Q: The target is the sulfur carrier protein CysO: MPATGSTLAAVIDDLEANHAGLKDRLINDGKLHRFVNVYVNDEDVRFSGGLDTEVADGDSVTILPAVAGG
The starting design is an antibody Fv: VH: EVQLVESGGSVVQPGRALRLSCAASGITIRHSAYYWVRQAPGKGLEWLGVIIVPDGNTYYADSVKGRFTISRDNSKNTLYLQMNSLRIEDTAVYYCAKEPAIDVGSPLSEEVWGQGTTVTVSS VL: QSVLTQPRSVSGSPGQSVTISCTGTSSDIGAYNYVSWYQQHPGKAPKFMIYDVSKRASGVPDRFSGSKSGNTASLIISGLQAEDEADYYCSSIDNSGRMVFGGGTQLTVL

The predicted pose of the binder on its target:
């Protein structure tokens, strides 16, 4: 899935353009849904700025849209 | 094609330990989360716990917390379920499953289940 | 007892429609759109059918559909066929972050 942008929010906007409805699945009220986990270079974005996390060209971005867990 | 194959199920006595494996093919486990579910004979499905492979975090159902441990070996592309202090009530078919994942730059991956491995705990 | 309540059994004739209900609470089905449905034939692993309440997994015929209203999710099977005879399970994620299953519904095609 091609994605462009300098923040995770921009990456998700790019994904939405190719996958209608994805953004609503991932984001509620300006924040990631509780059970959505996102990793940039295997690091949980909740510890690096959430949707404001910087994403560079070549970075690995993994989205787990419905992970059960505490 | 993504496939999960469980193995290691056997007949064991109460109080013993057993390790199950879940070998993945067609996908690298590093970029997903995996969970275990069991089904006792004639019963429904029971979620046991999850491993989130990118960061290695695990979470467990209360029924197995403290006795079961989920782990992975990225180099073998395999998940494990270590079951300690087994009880007769742990008799079940054990399934592993892969959560859906979006790895940006790759095709979307759907949920996948293995075919199960049978554990019988009997005196 | 399962967290999500399903009828123990339902039945229908070939060509008819059936609905299987899955009732939870405001802390699971009522709170989140993480409802999935699984089909299980005897001796087989569960087969992933529906996710996100209403989306079909790859290869699932469009006669299988899902919906929810309030705390109750529904699996609707139209144009019922003999091979649809199986057990059906719903699942959700609750406020404690756990995956929860319904008790299962045995569908008989008469």
């Amino acid at each position: 899935m091609p994605a462009t942008g300098s923040t995770l929010a921009a990456v998700i906007d790019d994904l939405e353009a190719n996958h209608a409805g994805l953004k609503d699945r991932l984001i509620n009220d300006g924040k990631l849904h509780r059970f959505v986990n996102v990793y940039v270079n295997d690091e949980d974005v909740r510890f690096s700025g959430g949707l404001d996390t910087e994403v560079a060209d070549g970075d690995s971005v993994t989205i787990l849209p419905a992970v059960a867990g505490g | 094609e993504v496939q999960l194959v469980e193995s290691g199920g056997s007949v064991v006595q109460p109080g013993r330990a057993l390790r199950l494996s879940c070998a993945a093919s067609g996908i690298t486990i590093r970029h997903s989360a995996y969970y275990w579910v069991r089904q006792a004979p004639g019963k429904g499905l029971e979620w046991l716990g999850v491993i989130i492979v990118p960061d290695g975090n695990t979470y467990y159902a209360d029924s197995v917390k403290g006795r079961f441990t989920i782990s992975r070996d990225n180099s073998k592309n395999t998940l494990y379920l270590q079951m300690n202090s087994l009880r007769i009530e742990d008799t079940a078919v054990y399934y592993c499953a892969k959560e859906p994942a979006i790895d940006v730059g790759s095709p979307l991956s759907e949920e996948v289940w293995g075919q199960g491995t049978t554990v019988t705990v009997s005196s | 007892q399962s967290v999500l309540t399903q009828p123990r059994s339902v039945s229908g004739s070939p060509g008819q429609s059936v609905t299987i209900s899955c009732t939870g609470t405001s802390s699971d089905i009522g709170a989140y759109n993480y409802v999935s449905w699984y089909q299980q034939h005897p001796g087989k692993a569960p087969k992933f059918m529906i996710y996100d309440v209403s989306k079909r997994a790859s290869g699932v015929p469009d006669r299988f559909s899902g919906s929810k209203s309030g705390n109750t999710a529904s699996l609707i099977i139209s144009g019922l066929q003999a091979e649809d005879e199986a057990d059906y399970y719903c699942s959700s994620i609750d406020n404690s972050g756990r995956m929860v299953f319904g008790g299962g519904t045995q569908l008989t095609v008469l």
How does it sit?

A: The structures and binding outcomes here are all model predictions, not measurements. H: and L: mark the antibody's heavy and light chains, each numbered sequentially, and unprefixed residues are the target's.

CDR-H3 pairs its backbone with the target strand at V61 and I63, while H:I102 and H:V104 reach L22 and L15. CDR-H2 covers Y39, the light chain meets F35 and R25, and both chains hold the tail from A66 to G70.

Q: What does the first step, H:G105F + L:Y51W, do? H:G105 has no lasting contact, and L:Y51 rests against R25.

A: Predicted affinity is lower. The phenylalanine reaches M1 and the tryptophan stays on R25, but H:V104 loses L15 and H:L108 loses H19. The added bulk may displace CDR-H3.

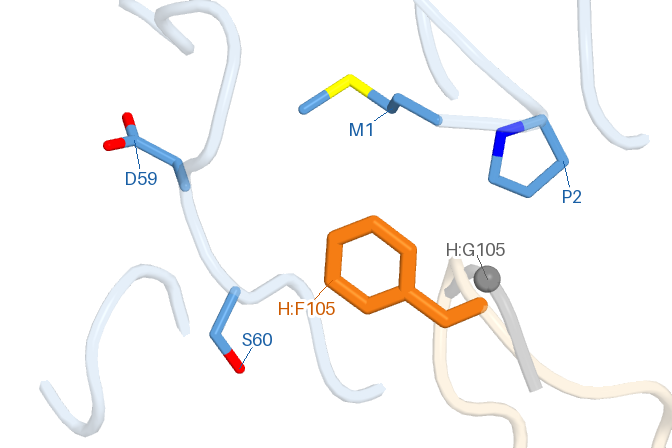
H:G105F near M1, P2, D59 and S60, with the old side chain gray, the new one orange and target residues blue. In every panel, a dashed line is a polar contact in that particular model; only those that persist from model to model count as bonds in the text.

Q: What about H:L108Y + L:M99R? H:L108 lies against H19, and L:M99 grazes A68.

A: Predicted affinity holds level, so the baseline, the best design so far, stays. The tyrosine trades H19 for a hydrogen bond to R25, the arginine remains peripheral, and H:V104 loses L15. Gains and losses may cancel.

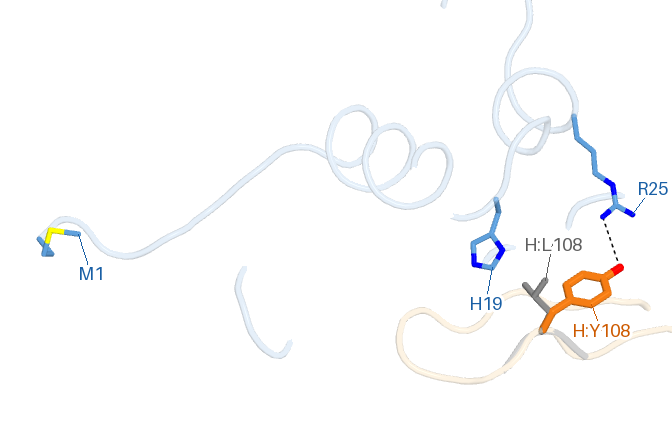
H:L108Y with M1, H19 and R25.

Q: And H:P54I + L:R98H? The proline touches Y39, and the arginine skims A68.

A: This is expected to help and becomes the baseline. H:I54 keeps Y39 and adds D42 and T62, while L:H98 still only skims A68. The branched side chain plausibly covers more surface, though neither edit is tested alone.

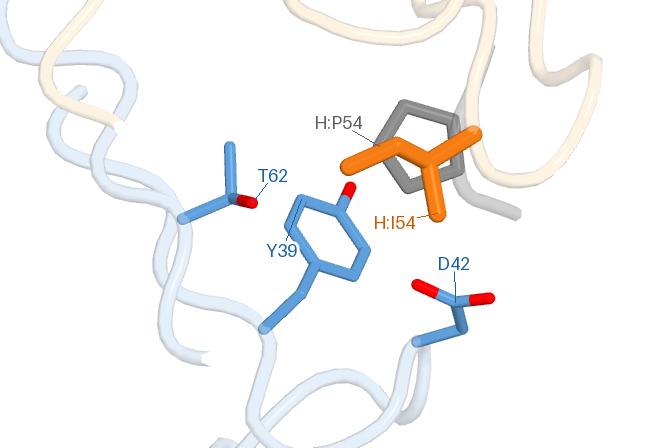
H:P54I with Y39, D42 and T62.

Q: Next is H:S32P + H:A101D. Both old residues brush L64, and the alanine also I63 and P65.

A: Predicted affinity is much lower, and the model cannot place the antibody reliably. Proline might distort CDR-H1, or aspartate might bury a charge beside hydrophobic residues.

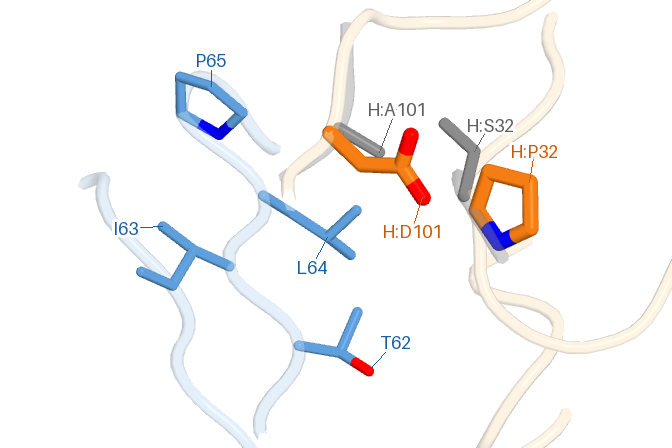
H:A101D and H:S32P with T62, I63, L64 and P65.

Q: How does H:P100F + L:Y34R fare? H:P100 grazes R25, L64 and P65. L:Y34 contacts F35 and A66 and hydrogen-bonds to the P65 backbone.

A: It is expected to make little difference. The phenylalanine settles against R25 and P65, and H:V104 gains V11. The arginine bonds to the R25 and P65 backbones, but leaves F35 and A66 and brings positive charge near R25, perhaps offsetting the gains.

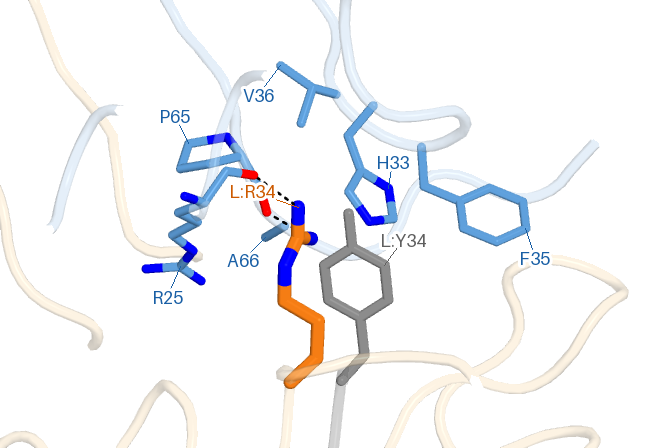
L:Y34R with R25, F35, P65 and A66.

Q: What of H:E99N + H:L108I? The glutamate lightly touches A66 through A68, and the leucine meets H19.

A: Predicted affinity is higher, and both edits join the baseline. H:N99 hydrogen-bonds to the A66 backbone, while H:I108 keeps H19. A neutral amide, which can donate a hydrogen bond, probably suits this uncharged stretch better than a carboxylate.

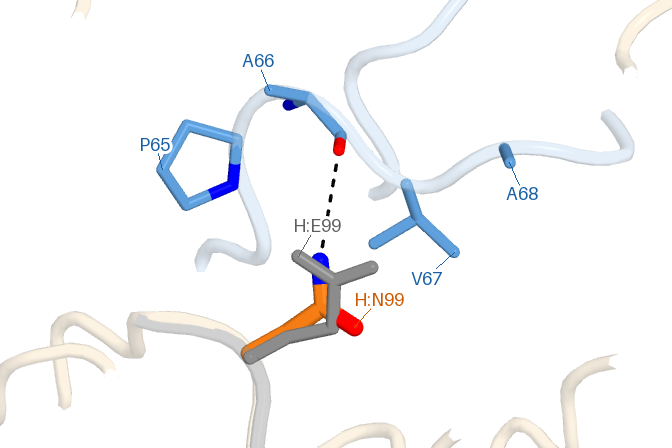
H:E99N with P65, A66, V67 and A68.

Q: Then H:N99E + L:G97F? H:N99 has that A66 bond, and L:G97 pairs backbones with G69.

A: The pair is expected to hurt. The phenylalanine keeps the G69 bond and adds R34 and F35, but the glutamate merely leans on V67. Among other shifts, L:N95 loses its bond to R34. The lost hydrogen bonds may outweigh the extra packing.

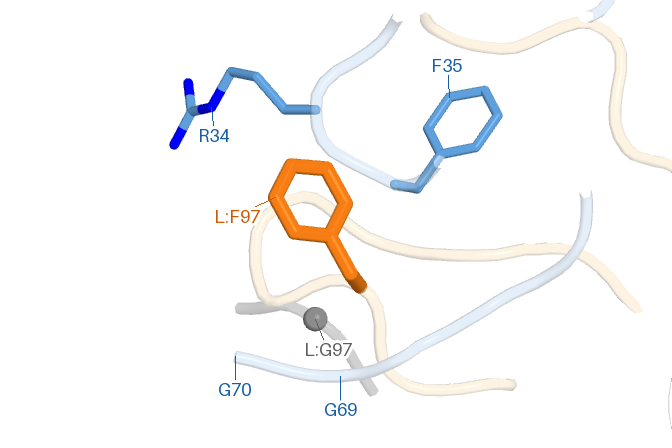
L:G97F with R34, F35, G69 and G70.

Q: And L:Y34Q + L:G97V, where the tyrosine contacts F35 and A66 and the glycine bonds to G69?

A: Predicted affinity comes out lower. The glutamine keeps only F35. The valine retains the G69 bond and adds F35 and A68, but L:I93 loses A68 and L:Y32 loses a hydrogen bond to R34. A side chain at L:97 may crowd its neighbors.

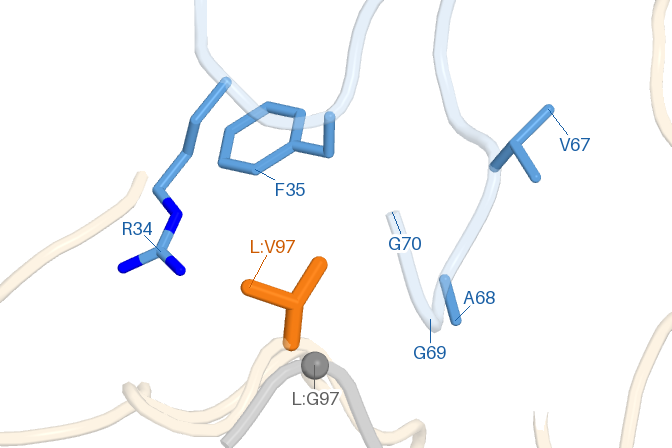
L:G97V with R34, F35, A68 and G69.

Q: What happens with L:I93D + L:S96I? L:I93 nestles against F35, A66 and A68, while L:S96 grazes R34.

A: This step is expected to hurt badly. Both new residues make only glancing contact, and although hydrogen bonds form elsewhere, H:W47 loses A68, H:N99 its A66 bond and L:Y32 its R34 bond. Charge in this hydrophobic patch likely unsettles the tail.

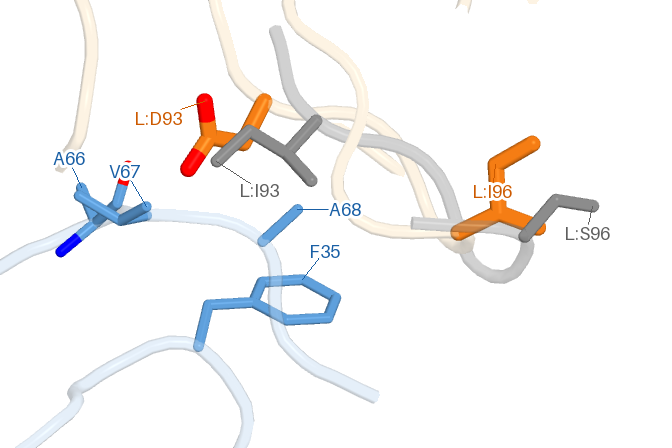
L:I93D and L:S96I with F35, A66, V67 and A68.

Q: H:I54P + H:I108L restores two starting residues. H:I54 spans Y39, D42 and T62, and H:I108 touches H19. What follows?

A: Lower predicted affinity. The proline keeps only Y39, and the leucine makes no lasting contact. At least one of the isoleucines appears to matter.

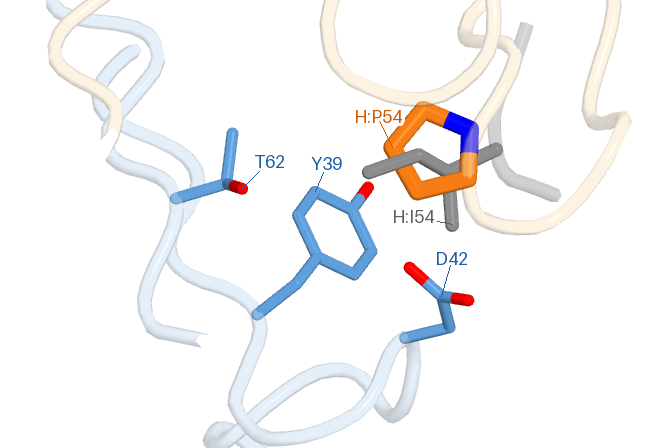
H:I54P with Y39, D42 and T62.

Q: How about H:I102T + L:D94L? H:I102 contacts L22 and I63 and pairs with the I63 backbone. L:D94 skims F35.

A: Predicted affinity is far lower. The threonine keeps both interactions with I63 but loses L22, while the leucine stays marginal. Backbone pairing alone seems insufficient without a hydrophobic side chain reaching the helix.

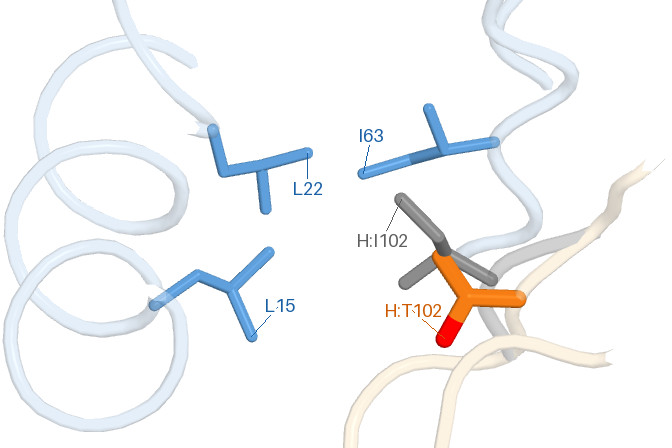
H:I102T with L15, L22 and I63.

Q: And H:V50Y + L:G97F? The valine brushes V67 and A68, and the glycine holds G69.

A: Together they are expected to hurt greatly. The tyrosine presses on V67 and A68 and the phenylalanine on R34 and F35, but the G69 bond disappears. H:A33 loses V67, H:Y59 loses G69, and L:Y32 loses its R34 bond. Two added rings probably push the tail out of place.

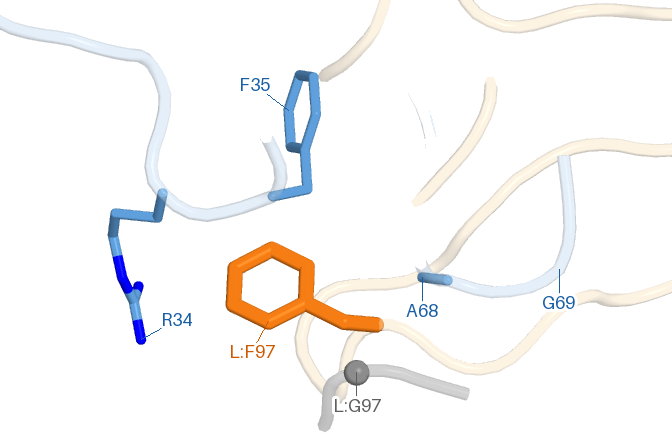
L:G97F with R34, F35, A68 and G69.

Q: What does H:D55Y + L:Y32I do? H:D55 touches and hydrogen-bonds to Y39, near the similarly charged D44. L:Y32 bonds to R34 and rests on F35.

A: It leaves predicted affinity much lower. The new tyrosine touches Y39 and bonds to E43 and the D42 backbone, but L:I32 has no stable contact. H:I54 loses T62, and H:N99 switches its bond from A66 to P65. Either the lost light-chain ring or the new bulk could be responsible.

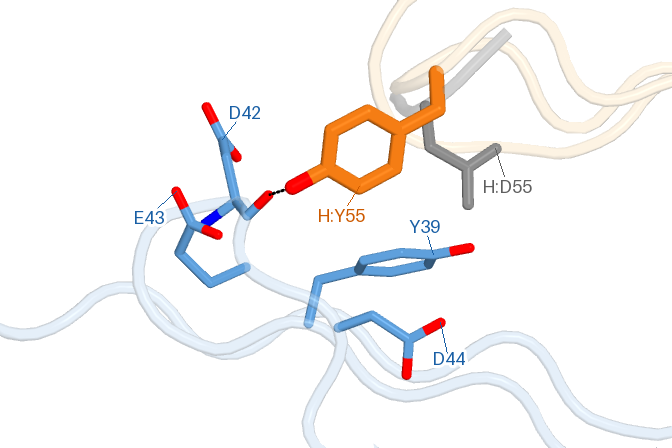
H:D55Y with Y39, D42, E43 and D44.

Q: And H:D55G + L:Y34L, replacing residues that contact Y39, and F35 and A66, respectively?

A: Predicted affinity is about the same. The glycine loses contact, and the leucine keeps only F35. Relief from repulsion by D44 may compensate, and neither old side chain looks essential.

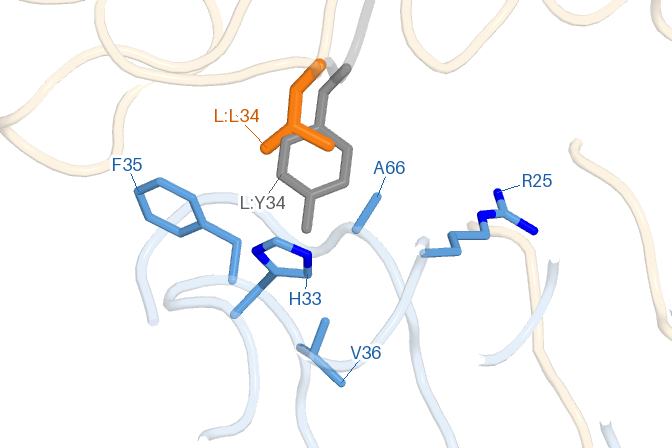
L:Y34L with R25, H33, F35, V36 and A66.

Q: What about H:D103G + L:N95S? H:D103 hydrogen-bonds to T62, and L:N95 has a backbone hydrogen bond with R34.

A: These edits are expected to hurt. The serine preserves the R34 bond and H:I102 gains P65, but the glycine only grazes V61. Losing the T62 bond and loosening the paired loop are plausible causes.

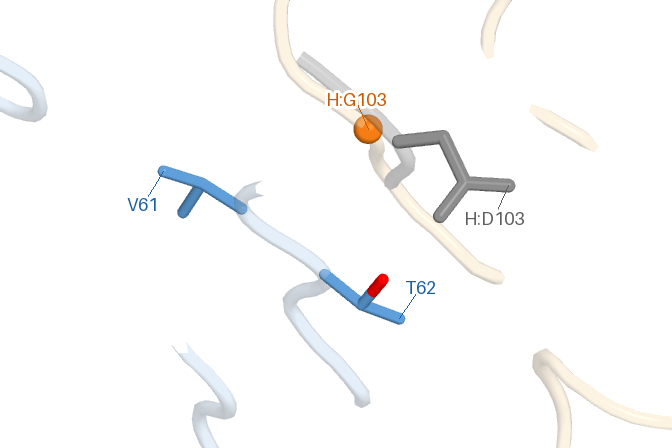
H:D103G with V61 and T62.

Q: How does H:P100E + H:A101S fare? Both old residues brush L64 and P65, with the proline also near R25 and the alanine near I63.

A: It is expected to help, giving a new baseline. H:E100 forms a salt bridge with R25 and lies against P65, and L:K55 also meets R25. The serine makes only light contact, so charge pairing is the likelier explanation.

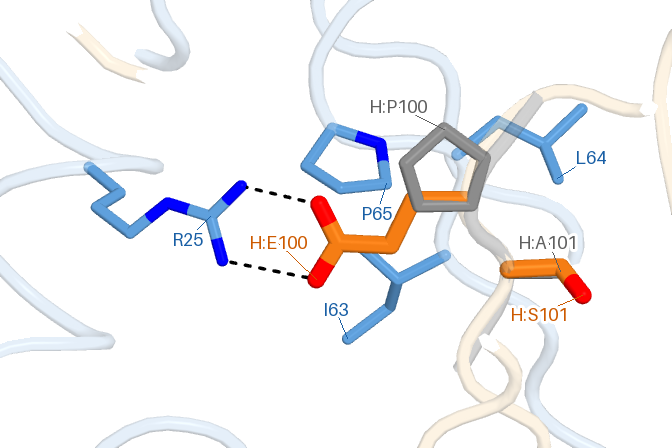
H:P100E and H:A101S with R25, I63, L64 and P65.

Q: And H:N99E + H:E100A? H:N99 bonds to A66 and touches V67, while H:E100 holds R25 and P65.

A: Predicted affinity is sharply lower. The alanine keeps only P65, the glutamate just skims the tail, and L:K55 leaves R25, though H:V104 gains A3. Moving the charge by one position removes both the salt bridge and the A66 bond, which likely explains the drop.

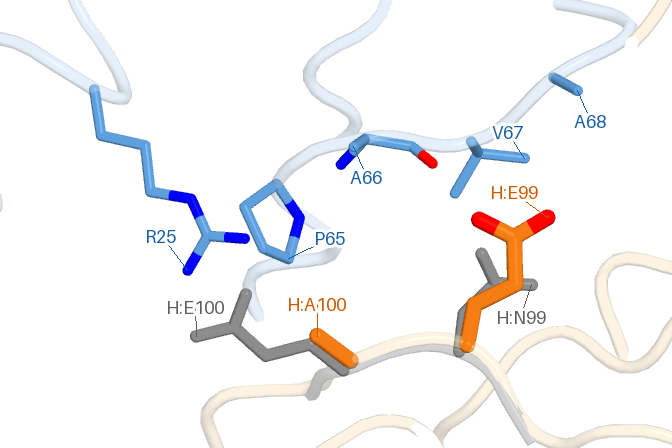
H:E100A and H:N99E with R25, P65, A66, V67 and A68.

Q: Which design is best overall?

A: The one carrying H:P54I + H:E99N + H:P100E + H:A101S + H:L108I + L:R98H. Its interface is confidently modelled, and its predicted affinity is far higher than the start's.

Its sequence is: VH: EVQLVESGGSVVQPGRALRLSCAASGITIRHSAYYWVRQAPGKGLEWLGVIIVIDGNTYYADSVKGRFTISRDNSKNTLYLQMNSLRIEDTAVYYCAKNESIDVGSPISEEVWGQGTTVTVSS VL: QSVLTQPRSVSGSPGQSVTISCTGTSSDIGAYNYVSWYQQHPGKAPKFMIYDVSKRASGVPDRFSGSKSGNTASLIISGLQAEDEADYYCSSIDNSGHMVFGGGTQLTVL

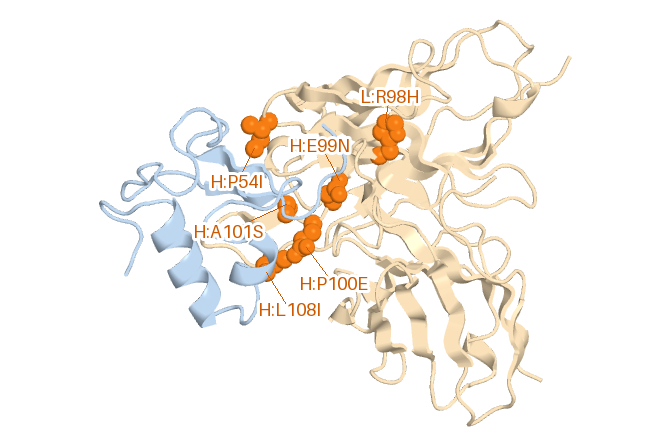
The final complex, with the target pale blue, the binder pale orange and side chains that differ from the start as orange spheres.

Q: What does this target want from a binder?

A: Since edits come in pairs, single-position lessons are inferences. The predictions favor a CDR-H3 paired with the V61 to I63 strand, with hydrophobic H:I102 and H:V104 reaching the helices and H:D103 bonding to T62. They favor a neutral hydrogen-bond donor at H:99 for A66, an acid at H:100 for R25, and isoleucines at H:54 and H:108 for the Y39 surface and H19. Around F35 and the tail, they favor aromatic L:Y32, hydrophobic L:I93 and glycine at L:97, while L:34 and H:55 tolerate some change.

They disfavor acids at H:99, H:101 and L:93, and added bulk at H:50, H:105 and L:97, where new contacts come with the loss of established ones.